A leucine sits on a loop beside a run of strands, offering its greasy side chain to any partner. It belongs to our target, a Caballeronia protein annotated as required for attachment to host cells.

Here is the target sequence: MTAITWVLAADSSRARIFETRGLTLDLQQVEDIRNPAVRAADSTDKDRESFARSVAAFLEESRLRHRFDRLRLAVESSFLDVLDEHLSSETRKLVYEKRSNDASSIDTQDARHARR

And here is our starting minibinder: QNPLSAEERSQMRIFRLLPRALREMAEELGEKVSPAEYRRARRRLERQFLESSEEERRRRRRRWALAQ

Predicted complex (target, then binder):
Amino acid sequence: MTAITWVLAADSSRARIFETRGLTLDLQQVEDIRNPAVRAADSTDKDRESFARSVAAFLEESRLRHRFDRLRLAVESSFLDVLDEHLSSETRKLVYEKRSNDASSIDTQDARHARR
Amino acid sequence: QNPLSAEERSQMRIFRLLPRALREMAEELGEKVSPAEYRRARRRLERQFLESSEEERRRRRRRWALAQ
């Protein structure tokens, strides 16, 4: 029953995921996902969107496997807009932000307790 | 005079986001996190980020040296 928190630190080139268990700041990098198109000389907005889709898919797969209970986004703002288009509603409910006027943190608490 | 590559700029942006996220998490934990624990956690996080990049640079340098 130890809560697992993931921190996604990402922009359009790279997404790193850090994990801590319980109520601690002991973060350990557990994933490092790179956009293969960034090494190419001609990366595009389509490559950025494709990367956002793959990151969102990884988060959804990880959610289904119960790898994390809470998600914190440390994502560069222009990439966050693209990523948010691809996050599942279930993954979005697990997003936890301290200074947001975000009703989803309340929903995330309720969803966690109400989940089967 | 070559500016940072796209990947290097990405790494710098990610690096700057992580300490902020850690600070915000510490604020949420309040009295459960001592200043000493926060400083240790911050140093550990920064080390993980820098060591990963440094290992990649060392590998690249090593391959370059062998090719000379």

That leucine is the target's Leu25, and both binder helices close around it. Helix 1 also crosses the target's small strand residues, while helix 2 covers its Phe18 and Leu27. Every structure and binding effect here is computed, not measured.

The first trial is Tyr38Val, in helix 2, and there is reason to expect neither stronger nor weaker binding. Either side chain only grazes the target's Leu25, so the ring seems dispensable. We keep the starting design.

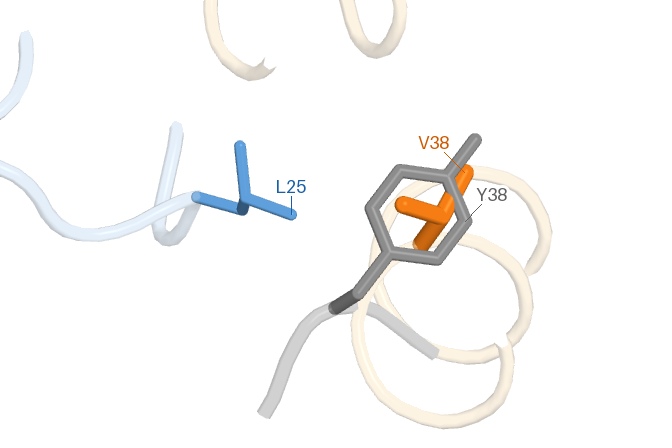
Tyr38Val near the target's Leu25, with the old binder laid onto the new pose, the old side chain gray, the new orange and target residues blue. Each close-up shows one of several predicted models, with close polar atoms joined by dashes; some don't hold up in repeat predictions, and the text doesn't count them.

Next we compute Gln11Ser, in helix 1, against the best design so far, and predicted binding is flat. Glutamine brushes the target's Arg14 and Arg16, while serine hydrogen-bonds to them. Perhaps those bonds merely replace bonds to water. Gln11 stays.

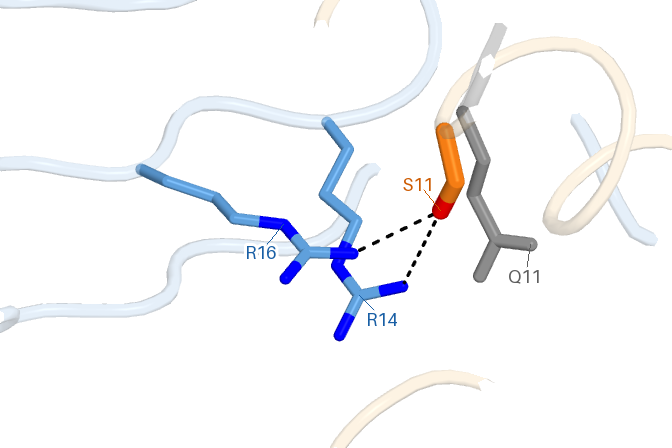
Gln11Ser with the target's Arg14 and Arg16.

In silico, the affinity of Ser10Gln/Glu24Tyr/Glu28Ile/Gln48Thr declines, and the variant cannot be placed reliably. The original residues hydrogen-bond to the target's Asp11, Tyr96 and backbone, and both glutamates pair with its Arg72. Disturbing so much polar pairing is a plausible cause.

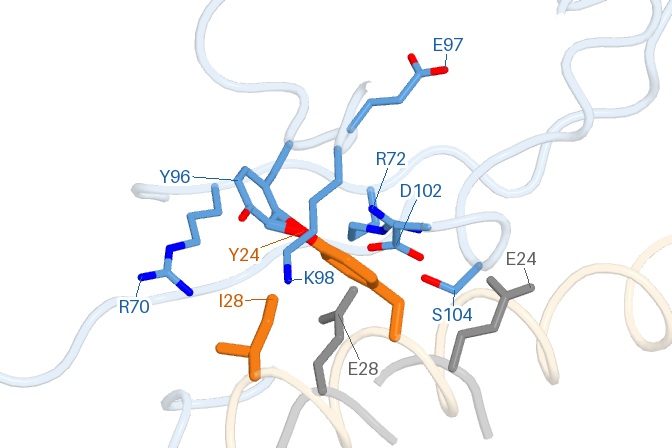
Glu24Tyr and Glu28Ile near the target's Arg72, Tyr96 and Lys98.

Following Leu45Ile, in helix 2, predicted binding is essentially unaltered. Leucine rests on the target's Phe18 and Leu27, isoleucine only on Leu27. A similar hydrophobe apparently suffices, but we keep leucine.

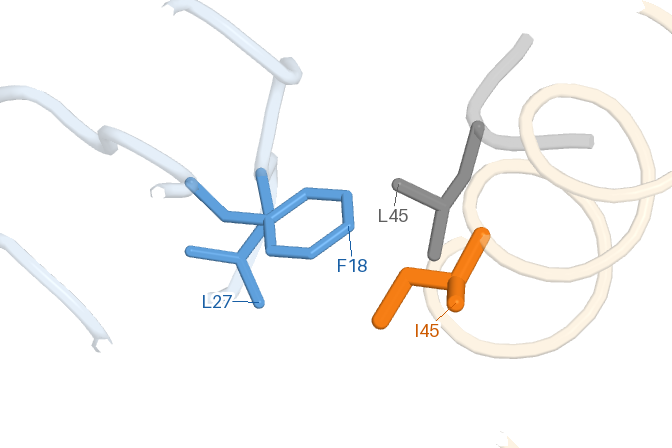
Leu45Ile with the target's Phe18 and Leu27.

Swapped into the best design so far, Leu17Tyr/Glu28Ile/Leu29Ile/Tyr38Arg impairs modelled binding, leaving the pose uncertain. The binder's Leu17 normally lies on the target's Ala74 and Val75, where tyrosine may fit poorly. But Glu28's charge also goes, and Leu29, which holds the target's leucine loop, changes shape, so we cannot assign blame.

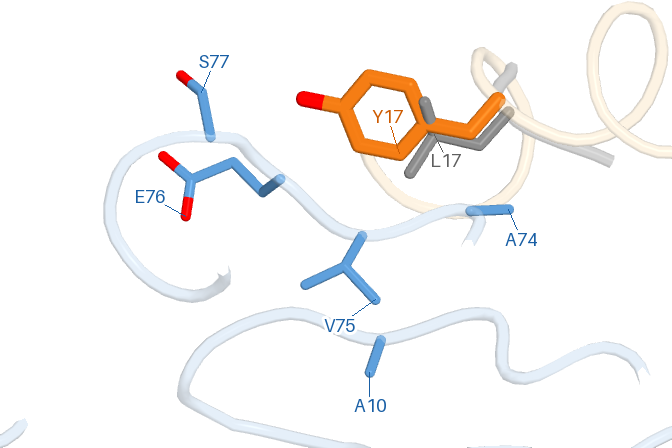
Leu17Tyr near the target's Ala74, Val75 and Glu76.

With Ser52Lys, in helix 2, we can expect stronger binding. Serine hardly reaches the target, whereas the longer lysine lies against its Gln29. The binder's Arg13 also settles against the target's Glu76, though Glu27 loses its salt bridge to the target's Lys98. Added reach may explain the gain, and we carry Lys52 forward.

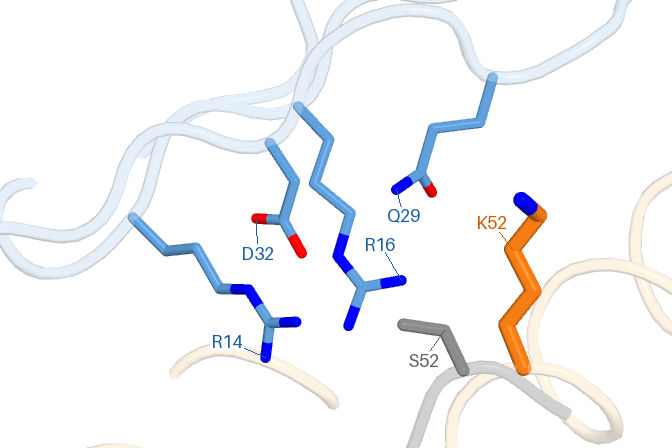
Ser52Lys with the target's Arg14, Arg16, Gln29 and Asp32.

For Gln11Glu/Arg13Tyr/Leu17Tyr/Glu24Gln, all in helix 1, the computed outcome is negative, with no trustworthy pose. Arg13 and Glu24 give up the charges that pair with the target's Asp11 and Arg72, and Leu17 again becomes a ring. Any of these could matter.

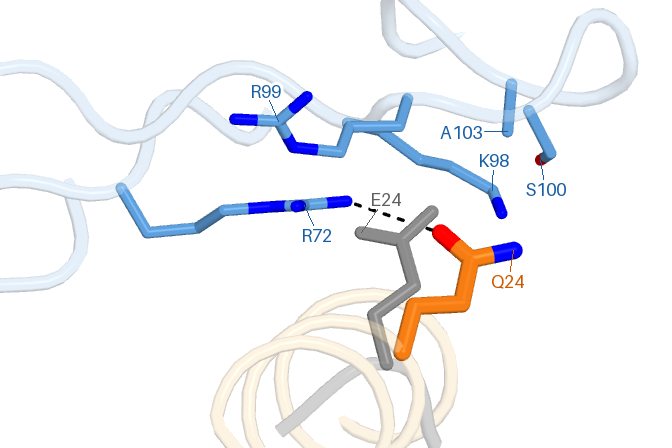
Glu24Gln near the target's Arg72, Lys98 and Ser100.

The modelled affinity of Glu7Asp/Glu24Asp/Glu27Ile/Leu45Pro falls sharply, and its placement is unclear. Shorter acids may struggle to reach the target's Arg34 and Arg72. Proline, lacking a backbone hydrogen-bond donor, could also distort helix 2 just where it covers the target's Phe18.

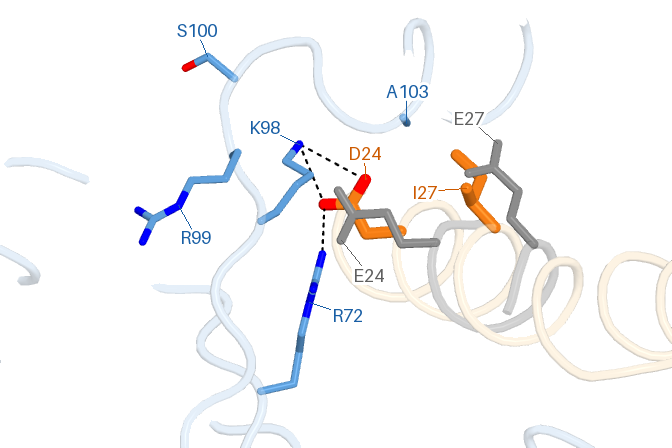
Glu24Asp and Glu27Ile near the target's Arg72 and Lys98.

Following Ala6Glu, at the start of helix 1, predicted binding is enhanced. Alanine only skims the target's Ser13 and Val38; glutamate packs against both and hydrogen-bonds to the serine. That seems to outweigh approaching the like charge of the target's Asp11. We keep Glu6.

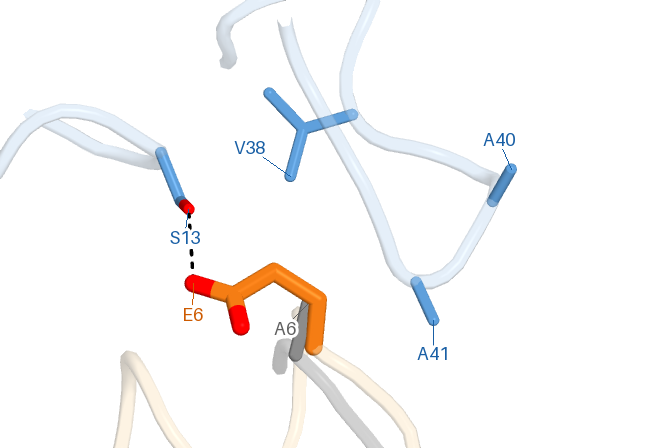
Ala6Glu with the target's Ser13 and Val38.

Introducing Leu17Phe/Ala26Ile/Glu31Arg/Val33Thr severely impairs computed binding, and no dependable pose emerges. Position 17 becomes aromatic, and around the target's Leu25, the binder's Ala26 grows while Val33 turns polar. Either hydrophobic patch could be upset.

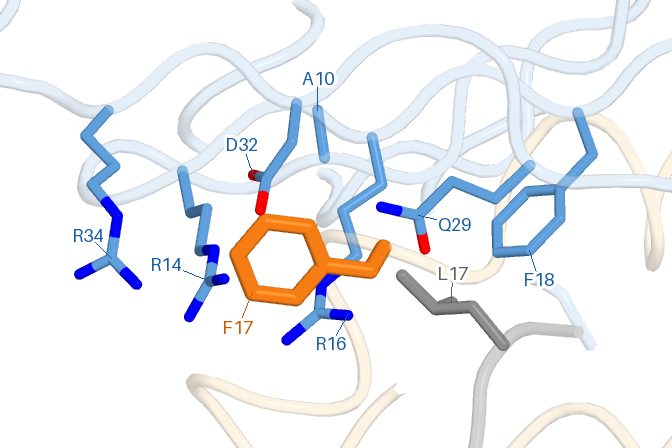
Leu17Phe, with the variant laid onto the earlier design's pose, near the target's Arg14, Arg16 and Phe18.

Now Glu31Leu, in the binder's connecting loop, where there is reason to expect weaker binding. Glutamate has no lasting target contact, and leucine just brushes the target's Leu23. The contacts do not explain the loss, and Glu31 stays.

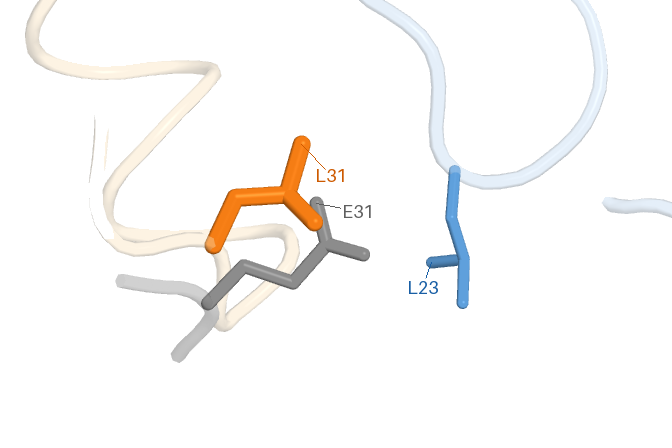
Glu31Leu with the target's Leu23.

Computed against the best design so far, Leu17Tyr/Leu18Ile/Leu22Ala/Glu27Leu is strongly negative for binding, with an unresolved pose. The original leucines form a hydrophobic stripe along helix 1, meeting the target's Ala74, Phe18 and Leu25. Enlarging, reshaping and trimming them together probably spoils that fit.

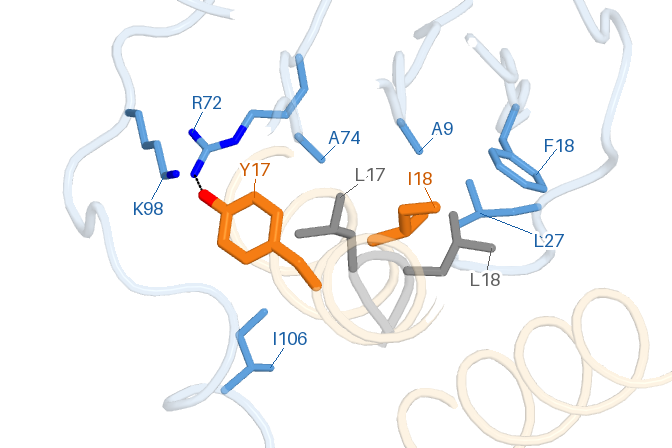
Leu17Tyr and Leu18Ile near the target's Ala9, Phe18 and Ala74.

In silico, Glu24Trp improves affinity. Glutamate's salt bridge to the target's Arg72 gives way to tryptophan packing against the target's Glu97, Lys98 and Ile106. Charged residues have hydrocarbon stems, and a broad ring can cover them, which may repay the lost bridge and some lost packing elsewhere. Trp24 goes forward.

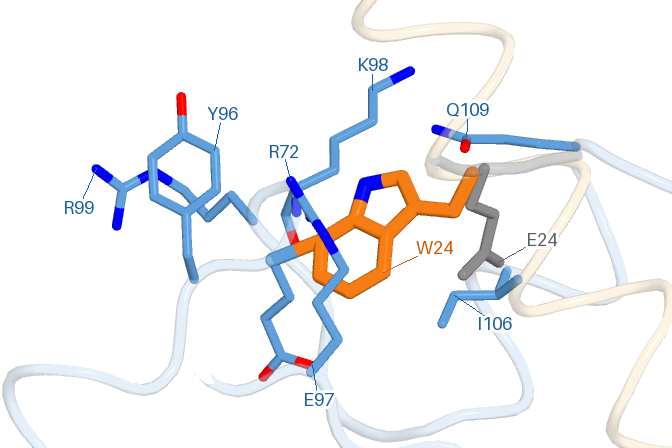
Glu24Trp with the target's Arg72, Glu97, Lys98 and Ile106.

After Leu17Ala/Leu18Val/Arg20Asp/Trp24Glu, predicted binding is greatly reduced, and the binder shifts. Ala17 scarcely reaches the target's Ala74, and Glu6 loses the target's Ser13 and Val38. Val18 still meets the target's Phe18, and Glu24 pairs with its Arg72 and Lys98. Lost packing looks the likelier cause, though no replacement is isolated here.

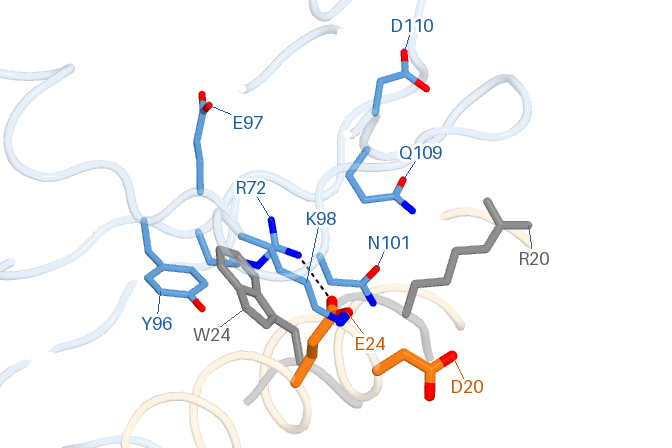
Trp24Glu and Arg20Asp near the target's Arg72, Glu97 and Lys98.

Swapping in Pro19Ile/Arg20Tyr/Trp24Glu/Phe49Val boosts modelled binding, again with a shifted pose. Glu24 regains the target's Arg72, and Val49 rests on its Arg16, as phenylalanine does. The binder's Arg13 and Ile14 gain packing, while Lys52 leaves the target's Gln29. Positions 19 and 20 make no steady contact before or after. Removing proline may regularize helix 1, but we cannot separate the effects. The whole set goes forward.

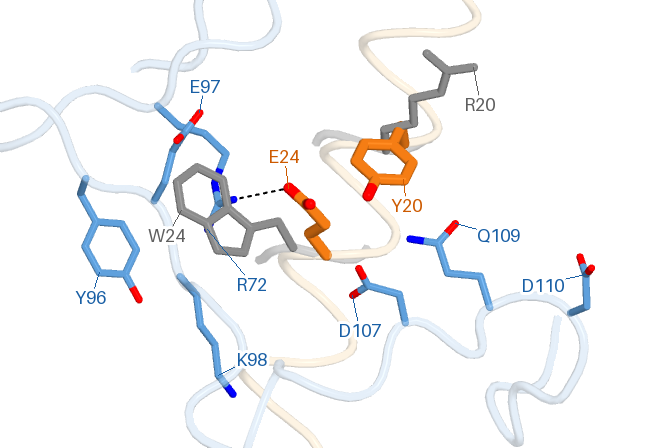
Trp24Glu and Arg20Tyr near the target's Arg72, Tyr96 and Lys98.

For Arg61Val, far along helix 2, we expect no real change in binding. Neither residue engages the target, which fits that result. Arg61 stays.

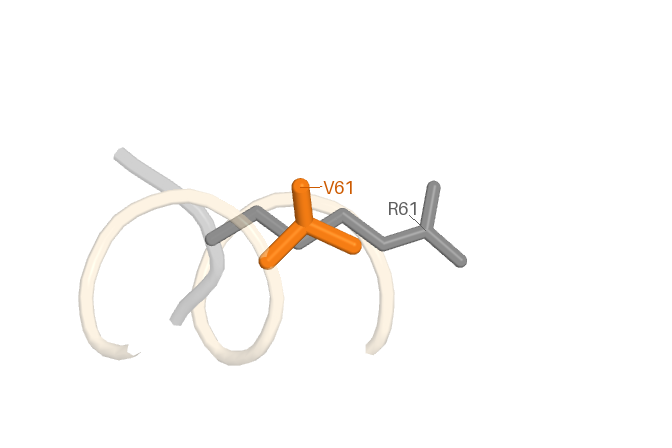
Arg61Val, with no target residue close enough to draw.

The computed outcome for Met25Gln/Glu27Ser/Glu28Lys/Gln48Tyr is negative, and the binder moves. Lys28 pairs with the target's Glu97 but faces the like charge of its Arg72. Gln25 rests on the target's Leu25 instead of Arg72. Tyr48 keeps some packing but lacks glutamine's hydrogen bonds to the target's backbone. Repulsion and lost bonds may both contribute.

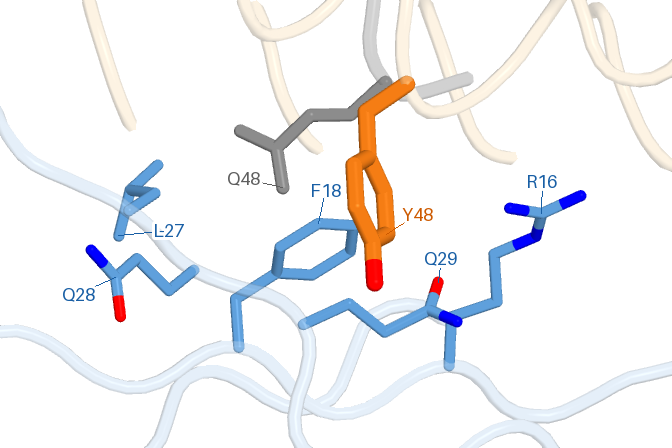
Gln48Tyr with the target's Arg16, Phe18, Leu27 and Gln29.

With Met25Asp, in helix 1, predicted affinity declines. Methionine packs against the target's Arg72, whereas aspartate forms a salt bridge with it. Meanwhile the binder's Glu28 loses its own bridge to that arginine and its packing on the target's Tyr96. We seem to have traded one bridge for another while sacrificing hydrophobic cover.

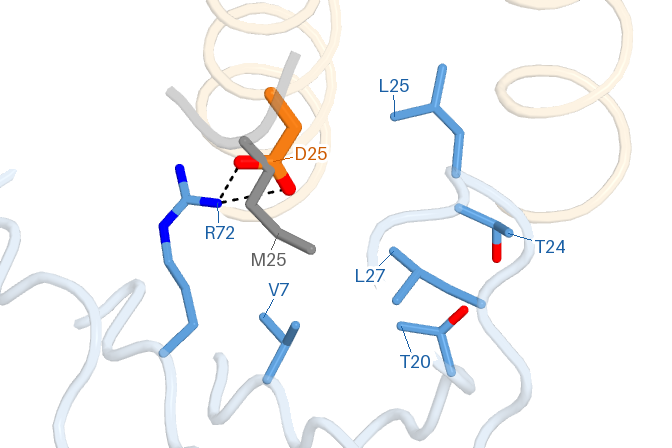
Met25Asp with the target's Val7, Leu25, Leu27 and Arg72.

The best design overall carries Ala6Glu/Pro19Ile/Arg20Tyr/Phe49Val/Ser52Lys, with position 24 back at glutamate. Its predicted binding is far better than at the start, and its interface is modelled with confidence.

Here is its sequence: QNPLSEEERSQMRIFRLLIYALREMAEELGEKVSPAEYRRARRRLERQVLEKSEEERRRRRRRWALAQ

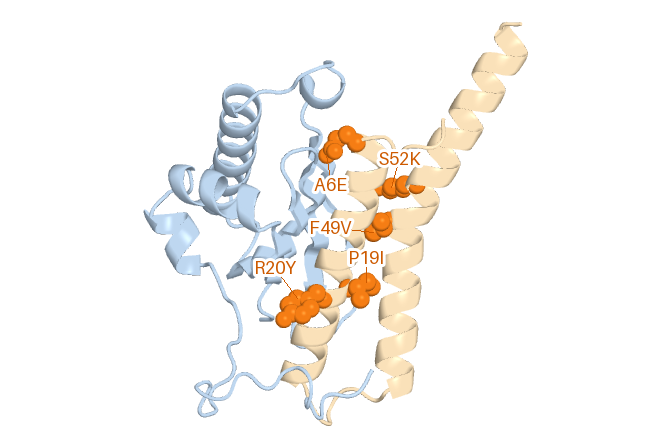
The final complex, with the target pale blue, the binder pale orange and side chains that differ from the start as orange spheres.

So what does this target want? The predictions favor a hydrophobic center: the binder's Ile14, Leu17 and Leu18 across the strands, Leu22, Leu29, Val33 and Ala41 around the target's Leu25, and leucine or isoleucine at binder position 45. Every variant that alters Leu17 fares worse, though it never changes alone.

Around that center, the predictions favor matched polar partners. The binder's Glu6 reaches the target's Ser13, Glu7 its Arg34, Ser10 and Arg13 its Asp11, Arg44 its Asp26, and Gln48 its backbone. Near the target's Arg72, they favor hydrophobic Met25 beside acidic Glu28, while binder position 24 can use either glutamate or tryptophan. Lysine is preferred to serine at binder position 52, although its contact does not persist.

They argue against aspartate at binder position 25 and leucine at 31. Less certainly, because the replacements come in groups, they discourage rings or alanine at 17, losing the acid at 28, and proline within the contacting helices. And a new hydrogen bond or salt bridge does not guarantee a predicted gain, so always ask what it displaces.